The target is a DUF2283 domain-containing protein from Eremococcus coleocola.

Target sequence: MVKAANFDTWDNREKIIKLYMRDGSIETGVFLGFDPIEDNDEGDGFILDVDGDTTVGRLITEDRVERVEFL

Starting nanobody binder, numbered sequentially along the chain: QVQLQESGGGLVQPGGSLRLSCAASGFTISDYNMRWYRQAPGEEREFVAFIIWNGSYTNYADSVKGRFTISRDNGKNTLYLQMNSLKPEDTAVYFCVADEFGEVFSWGQGTQVTVSS

The two are predicted to dock like this:
């Protein structure tokens, strides 16, 4: 299981990230960080900028992600 | 000398509003994700709101969505929580938190909010 918190580091901030989704799709964007949506589990996710507009981040929960790659 | 100091709590009637502030000293909040938590007597601390380091993403507990707004002013090194349409259930001590990659970097001291007729 991919854990978003493990990638939230100074070195990864603002790098391009590629998320291989469990449904077979691919999400690519600028990695902004990790959001713990739930107190203890299951809603944690990646926050990334998919539109090139650095003013709006999107959440992709880790339960939807199969594999992660930084470019 | 890292500190977070909350202010702005008090007694307010149901339906009222309060704005909490959290002033940071000894470090610069612009590098950190920030959160608000609250704790009512005899209960565990409860997540309230989250704002990412550059301000581009926020998230809220379901119980406060649409009523509370988290914001940050990195130039003043201060985090805010605007609380509208307050309910008795919002009564708690409110804490701000600076978060470093999923670990608490610093906790505030807490400010009491009491919503009562």
């Amino acid at each position: 299981m991919v854990k978003a918190a493990n990638f939230d580091t100074w070195d990864n901030r603002e790098k391009i990230i590629k998320l291989y989704m469990r449904d077979g799709s691919i999400e690519t964007g600028v990695f902004l960080g990790f959001d713990p949506i739930e107190d203890n589990d299951e809603g944690d996710g990646f926050i990334l900028d998919v539109d090139g507009d650095t003013t709006v981040g999107r959440l992709i929960t880790e339960d939807r992600v199969e594999r992660v790659e930084f470019l | 000398q890292v500190q977070l100091q909350e202010s702005g709590g008090g007694l307010v009637q149901p339906g009222g509003s309060l704005r909490l502030s959290c002033a940071a000293s000894g470090f610069t909040i612009s590098d950190y994700n920030m959160r608000w938590y609250r704790q009512a007597p005899g209960e565990e601390r409860e997540f309230v709101a989250f704002i990412i380091w550059n301000g581009s993403y926020t998230n809220y507990a379901d119980s406060v969505k649409g009523r509370f707004t988290i914001s940050r002013d990195n130039g003043k090194n201060t985090l805010y929580l605007q609380m509208n349409s307050l309910k008795p259930e919002d009564t708690a001590v409110y804490f701000c938190v600076a978060d470093e990659f999923g670990e608490v970097f610093s906790w505030g001291q807490g400010t009491q909010v009491t919503v009562s007729s």

All the structures and binding outcomes here are computed predictions, and none is a measurement.

Problem: What happens if the binder takes three swaps at once: serine 56 to leucine and tyrosine 57 to arginine in CDR2, and phenylalanine 101 to leucine in CDR3?

Solution: The set is predicted to be very harmful, and the starting design remains the current lead. There, Ser56 rests against target Thr55 and Val56, Tyr57 hydrogen-bonds to target Asp35 and covers Ile47, Gly57 and Leu59, and Phe101 meets target Asp8, Thr9 and Trp10. The candidate cannot be placed reliably on the target. Losing both aromatic rings may matter, but no single swap can be blamed.

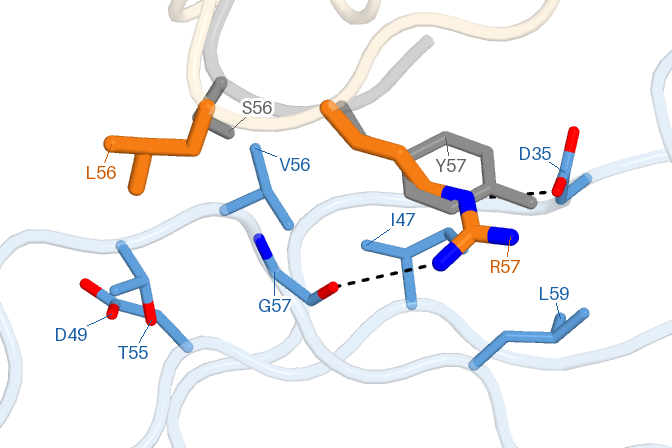
Tyrosine 57 to arginine and serine 56 to leucine near target Asp35, Ile47 and Val56, with old side chains gray, new ones orange and target residues blue. These views use one predicted model apiece and draw its polar contacts as dashes; the discussion ignores those that don't recur across predictions.

Problem: How does phenylalanine 101 to tryptophan fare?

Solution: This swap is predicted to be harmful and is dropped. Phenylalanine lies against target Asp8, Thr9 and Trp10, whereas tryptophan leaves the binder's position uncertain. The larger ring may fit this patch poorly.

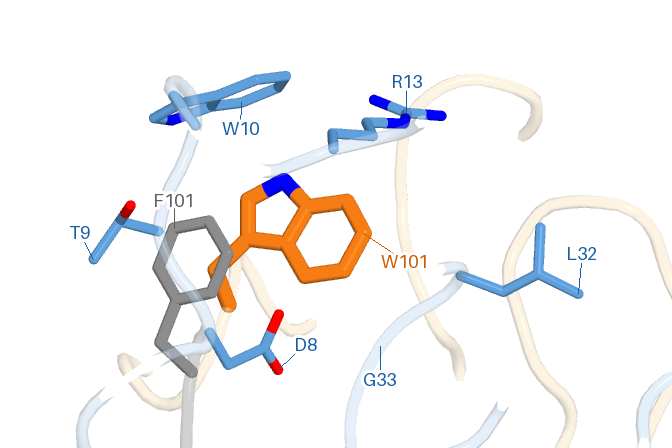
Phenylalanine 101 to tryptophan, with target Asp8, Thr9, Trp10 and Arg13.

Problem: What about phenylalanine 50 to tryptophan, in CDR2?

Solution: The swap is predicted to be helpful, and this candidate becomes the current lead. Phe50 reaches only Ile47, on a target strand. Trp50 keeps that contact and extends to the target loop holding Asp35, Pro36 and Ile37. Its broader ring probably buries more of the nonpolar proline and isoleucine surface.

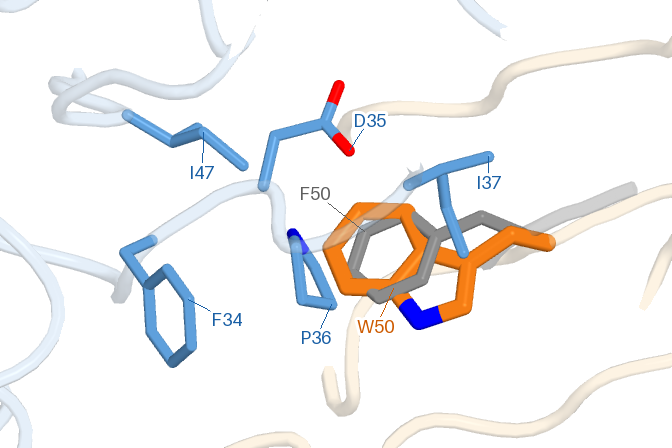
Phenylalanine 50 to tryptophan, with target Asp35, Pro36, Ile37 and Ile47.

Problem: What does glycine 102 to asparagine do in CDR3?

Solution: It is predicted to be harmful, so glycine stays. Gly102 only grazes target Phe34 and Pro36, while asparagine settles against both. Added contact need not be favorable: a polar amide may give up water here without gaining a hydrogen bond, or the binder's loop may need glycine's flexibility.

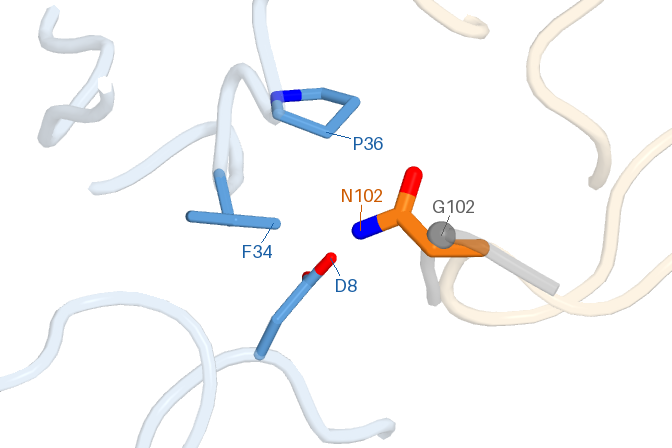
Glycine 102 to asparagine, with target Phe34 and Pro36.

Problem: Staying in CDR3, what comes of aspartate 99 to alanine?

Solution: The change is predicted to be very harmful and is discarded. Asp99 merely brushes target Pro36, yet with alanine no dependable complex emerges. So faint a contact does not explain the loss. The aspartate might instead support the shape of the binder's own loop.

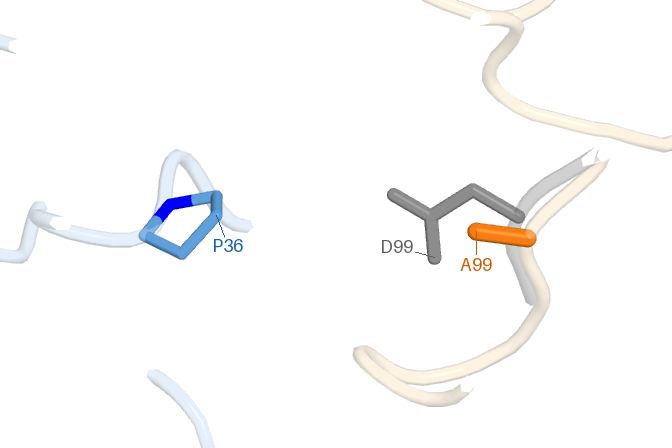
Aspartate 99 to alanine, with target Pro36.

Problem: How does the binder respond to asparagine 33 to aspartate in CDR1, together with asparagine 59 to histidine in CDR2?

Solution: The pair is predicted to be very helpful, and both swaps enter the current lead. Asn33 has no lasting partner, but Asp33 forms a salt bridge with target Arg13, despite sitting near the like charge of target Asp8. His59 preserves the asparagine's hydrogen bond to target Asp35 and trades contact with Asn40 for contact with Asp35, Ile37 and Glu42.

Elsewhere, binder Trp50 reaches target Phe34, binder Tyr57 reaches target Arg58, and binder Asn54 hydrogen-bonds to the backbone of target Thr54. The charge pairing and the histidine ring are both plausible contributors, though this candidate cannot separate them.

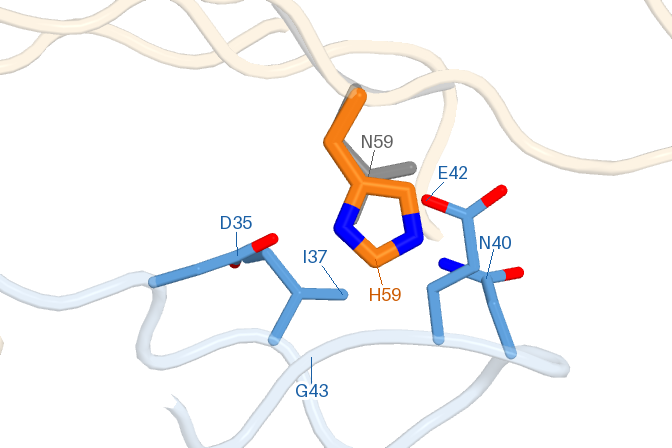
Asparagine 59 to histidine, with target Asp35, Ile37, Asn40 and Glu42.

Problem: What follows from combining isoleucine 29 to phenylalanine in CDR1 with isoleucine 52 to leucine and threonine 58 to isoleucine in CDR2?

Solution: Together they are predicted to be helpful, and all three carry forward. Binder positions 29 and 58 make no consistent contact with the target, before or after. Leu52 touches the same nonpolar target residues as isoleucine, Leu32 and Ile47, while binder Tyr57 loses its hydrogen bond to target Asp35. These contacts do not account for the gain or single out a swap.

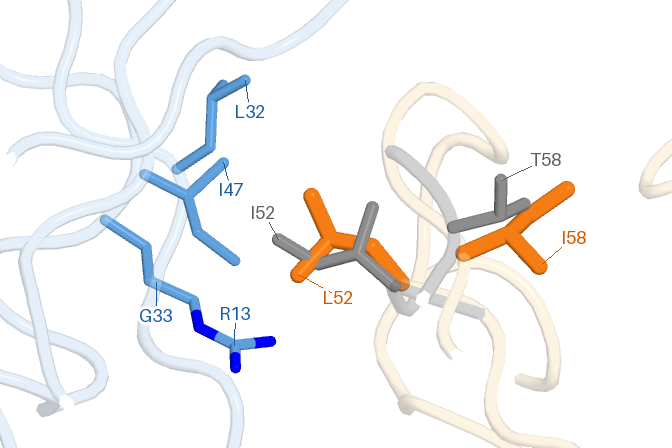
Isoleucine 52 to leucine and threonine 58 to isoleucine, with target Leu32, Gly33 and Ile47.

Problem: What is the effect of arginine 35 to valine, in CDR1?

Solution: Valine is predicted to be very harmful, so the current lead keeps arginine. Binder Arg35 leans on target Ile37, and without it the modelled docking becomes unreliable. Although valine is nonpolar, it may be too short to reach that isoleucine. It also removes a positive charge near an acidic target loop.

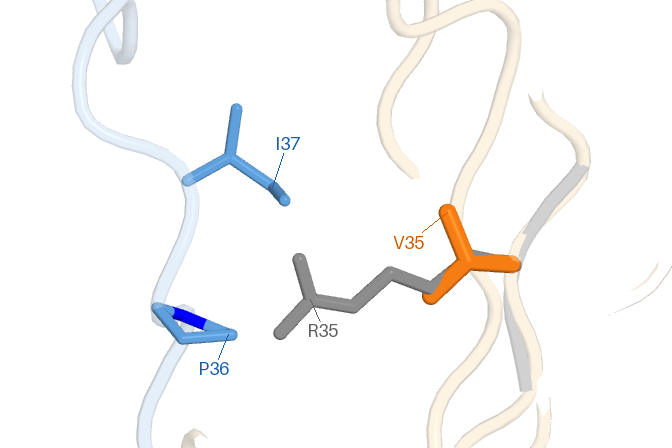
Arginine 35 to valine, overlaid on the earlier design's pose, with target Pro36 and Ile37.

Problem: Where does serine 56 to aspartate take the design?

Solution: This candidate is set aside, as the swap is predicted to be harmful. The backbone hydrogen bond from binder position 56 to target Gly57 survives, but serine's contacts with target Thr55 and Val56 disappear. Binder Trp50 also loses target Phe34. A larger, charged side chain may sit poorly where the two backbones meet.

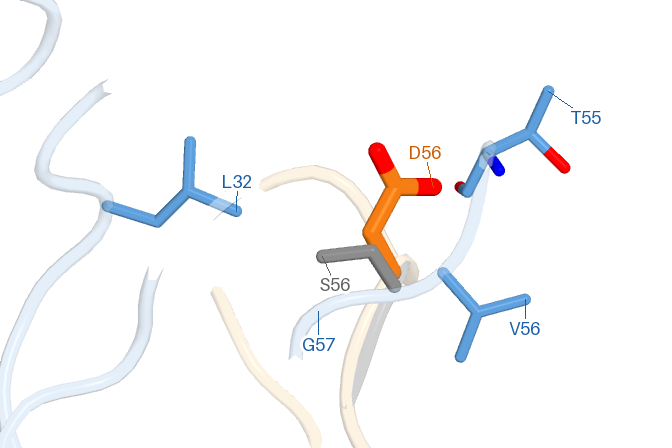
Serine 56 to aspartate, with target Thr55, Val56 and Gly57.

Problem: How does glutamate 100 to isoleucine play out in CDR3?

Solution: The swap is predicted to be helpful and joins the current lead. Both side chains lie against Trp10, in a target helix. Isoleucine likely offers that ring a better nonpolar partner, and it removes a negative charge facing an acidic protein. The gain comes even though binder Trp50 loses touch with target Phe34.

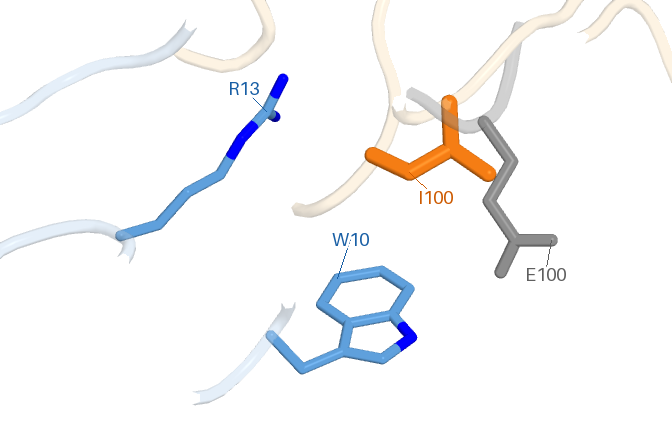
Glutamate 100 to isoleucine, with target Trp10 and Arg13.

Problem: What about serine 56 to threonine?

Solution: Threonine is predicted to be harmful, and serine stays. Thr56 keeps serine's contacts with target Thr55 and Val56 and the backbone bond to target Gly57, but its neighbors change. Binder Asn54 loses its hydrogen bond to target Thr54, and binder Tyr57 leaves target Gly57 and Arg58 while regaining its bond to Asp35. The extra methyl group may nudge CDR2, suggesting a tight space.

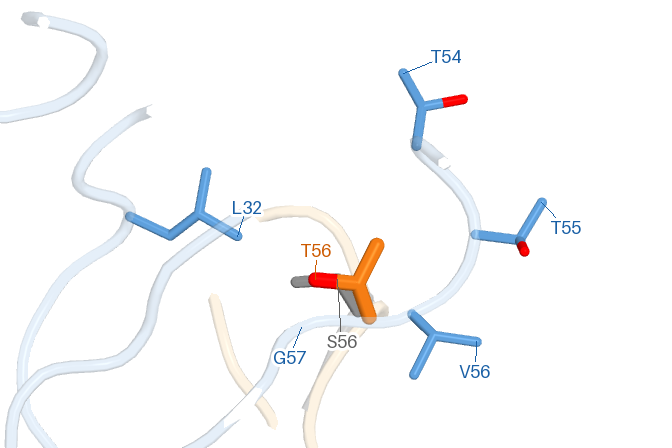
Serine 56 to threonine, with target Thr54, Thr55, Val56 and Gly57.

Problem: What happens with arginine 35 to serine plus leucine 52 to glycine?

Solution: The combination is predicted to be very harmful, and neither swap is kept. In the current lead, Arg35 meets target Ile37 and Leu52 covers target Leu32 and Ile47. The candidate yields no trustworthy arrangement on the target. Both swaps strip away side-chain bulk that probably shields nonpolar surface, but their separate costs are unknown.

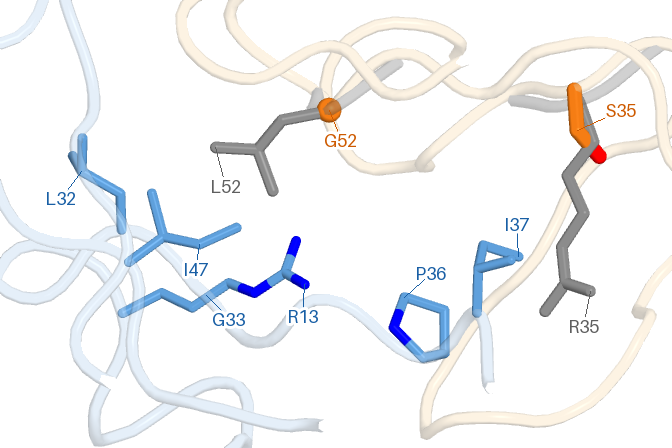
Leucine 52 to glycine and arginine 35 to serine, overlaid on the earlier design's pose, with target Leu32, Ile37 and Ile47.

Problem: How does tryptophan 50 to histidine compare?

Solution: Histidine is predicted to be very harmful, leaving the current lead unchanged. It hydrogen-bonds to target Asp35 but gives up tryptophan's broad contact with Asp35, Pro36, Ile37 and Ile47. Binder Arg35 also loses target Ile37, and binder Tyr32 loses target Trp10. Gains elsewhere, including binder Trp53 meeting target Leu32, do not compensate. Position 50 seems to need a wide ring more than a polar bond.

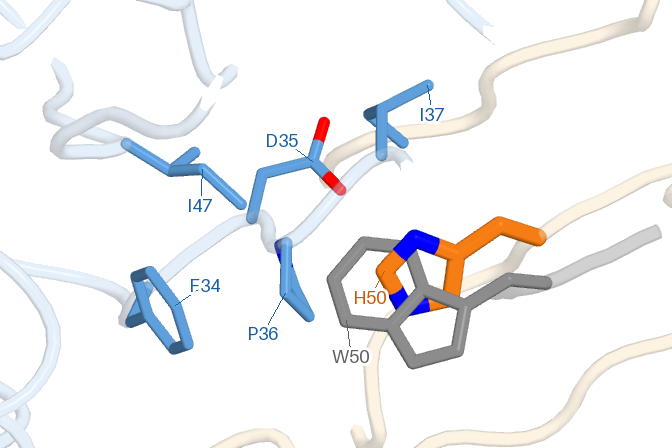
Tryptophan 50 to histidine, with target Asp35, Pro36, Ile37 and Ile47.

Problem: What does histidine 59 to valine change?

Solution: It is predicted to be harmful and is not adopted. In the current lead, His59 hydrogen-bonds to target Asp35 and Asp39 while resting against Asp35 and Ile37. Valine touches target Ile37 and Asn40, but its side chain cannot form hydrogen bonds. Binder Trp50 and Tyr57 also lose target Asp35, and binder Arg35 loses target Ile37. This acidic loop appears to favor a hydrogen-bond donor.

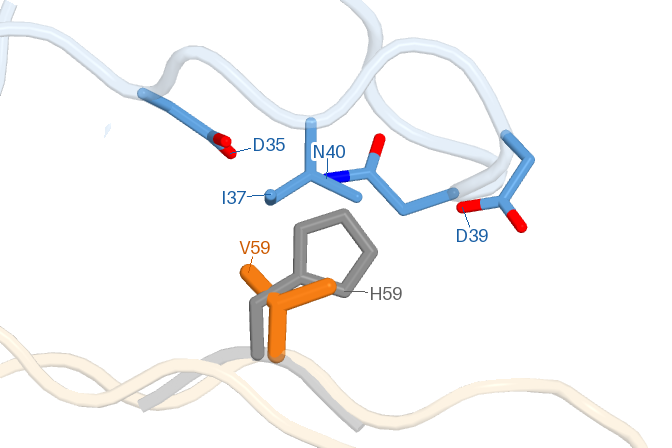
Histidine 59 to valine, with target Asp35, Ile37, Asp39 and Asn40.

Problem: What results from pairing tryptophan 50 to phenylalanine with histidine 59 to asparagine?

Solution: Restoring these starting residues is predicted to be very harmful, so tryptophan and histidine remain. Phe50 contacts only target Asp39, and Asn59 bonds to that residue's backbone, losing histidine's bond to Asp35. Binder Arg35 and framework Phe47 both move from target Ile37 to Asp39, the arginine forming a salt bridge. The grip on the target loop seems to shift away from its nonpolar residues, though neither swap is isolated here.

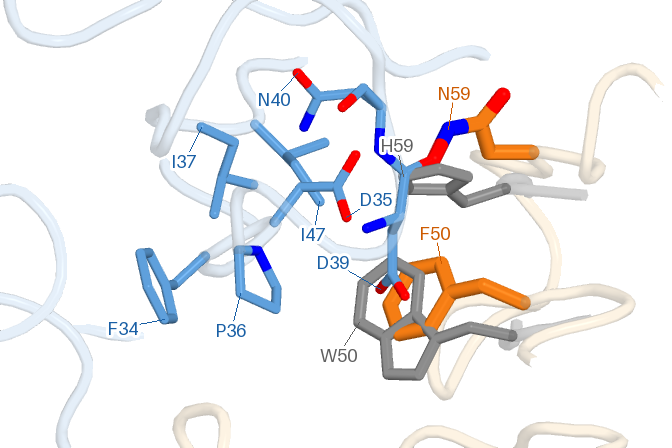
Tryptophan 50 to phenylalanine and histidine 59 to asparagine, with target Asp35, Pro36, Ile37, Asp39 and Ile47.

Problem: How does phenylalanine 101 to tryptophan fare in the current lead?

Solution: Here it is predicted to be very harmful, and phenylalanine stays. Trp101 retains target Asp8, Thr9 and Trp10 but loses phenylalanine's contact with Arg13. Binder Asp33 loses its salt bridge to that arginine, though binder Asp31 gains a backbone hydrogen bond to it. Binder Tyr32 also leaves target Trp10. The bigger ring probably disturbs the arrangement around target Trp10 and Arg13.

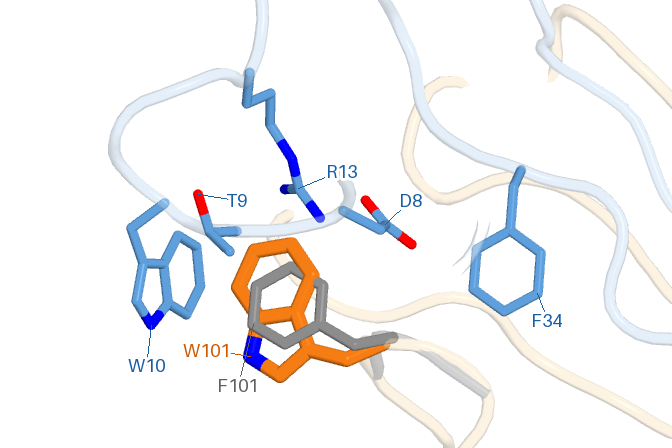
Phenylalanine 101 to tryptophan, with target Asp8, Thr9, Trp10 and Arg13.

The best design overall carries Phe29, Asp33, Trp50, Leu52, Ile58, His59 and Ile100. It is predicted to bind far better than the starting nanobody, with a confidently modelled interface.

Final sequence: QVQLQESGGGLVQPGGSLRLSCAASGFTFSDYDMRWYRQAPGEEREFVAWILWNGSYIHYADSVKGRFTISRDNGKNTLYLQMNSLKPEDTAVYFCVADIFGEVFSWGQGTQVTVSS

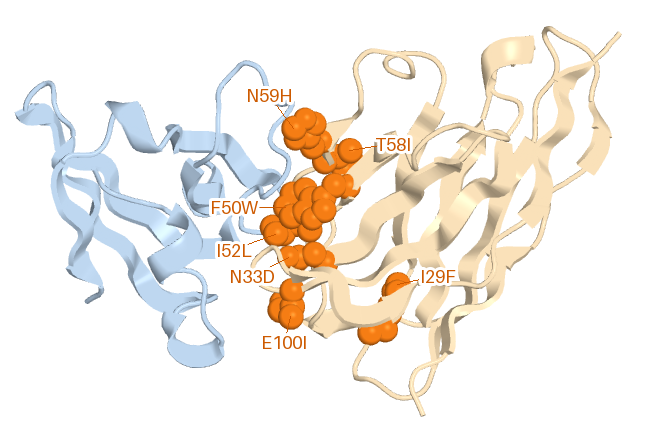
The whole final complex, with the target pale blue, the binder pale orange and side chains that differ from the start as orange spheres.

Around target Trp10 and Arg13, the predictions favor a binder with nonpolar isoleucine at 100 and phenylalanine at 101. The best design also pairs its Asp33 with target Arg13, although that swap is never tested alone. Along the target loop from Asp35 to Asp39, they favor a broad tryptophan at binder position 50, a hydrogen-bonding histidine at 59 and a long arginine at 35.

Against the target's strands, the favored binder has an aliphatic side chain at 52 over Leu32 and Ile47, and a small serine at 56 whose backbone pairs with target Gly57. Its Tyr57 covers target Ile47 and Leu59, while its Trp53 meets target Arg13 and Glu14 and bonds to the backbone of Leu32.

The predictions argue against smaller side chains at binder positions 35 and 50, larger ones at 56, 101 and 102, valine at 59 and alanine at 99. They reward a close fit over the target's nonpolar patches, which a new hydrogen bond or salt bridge does not necessarily replace.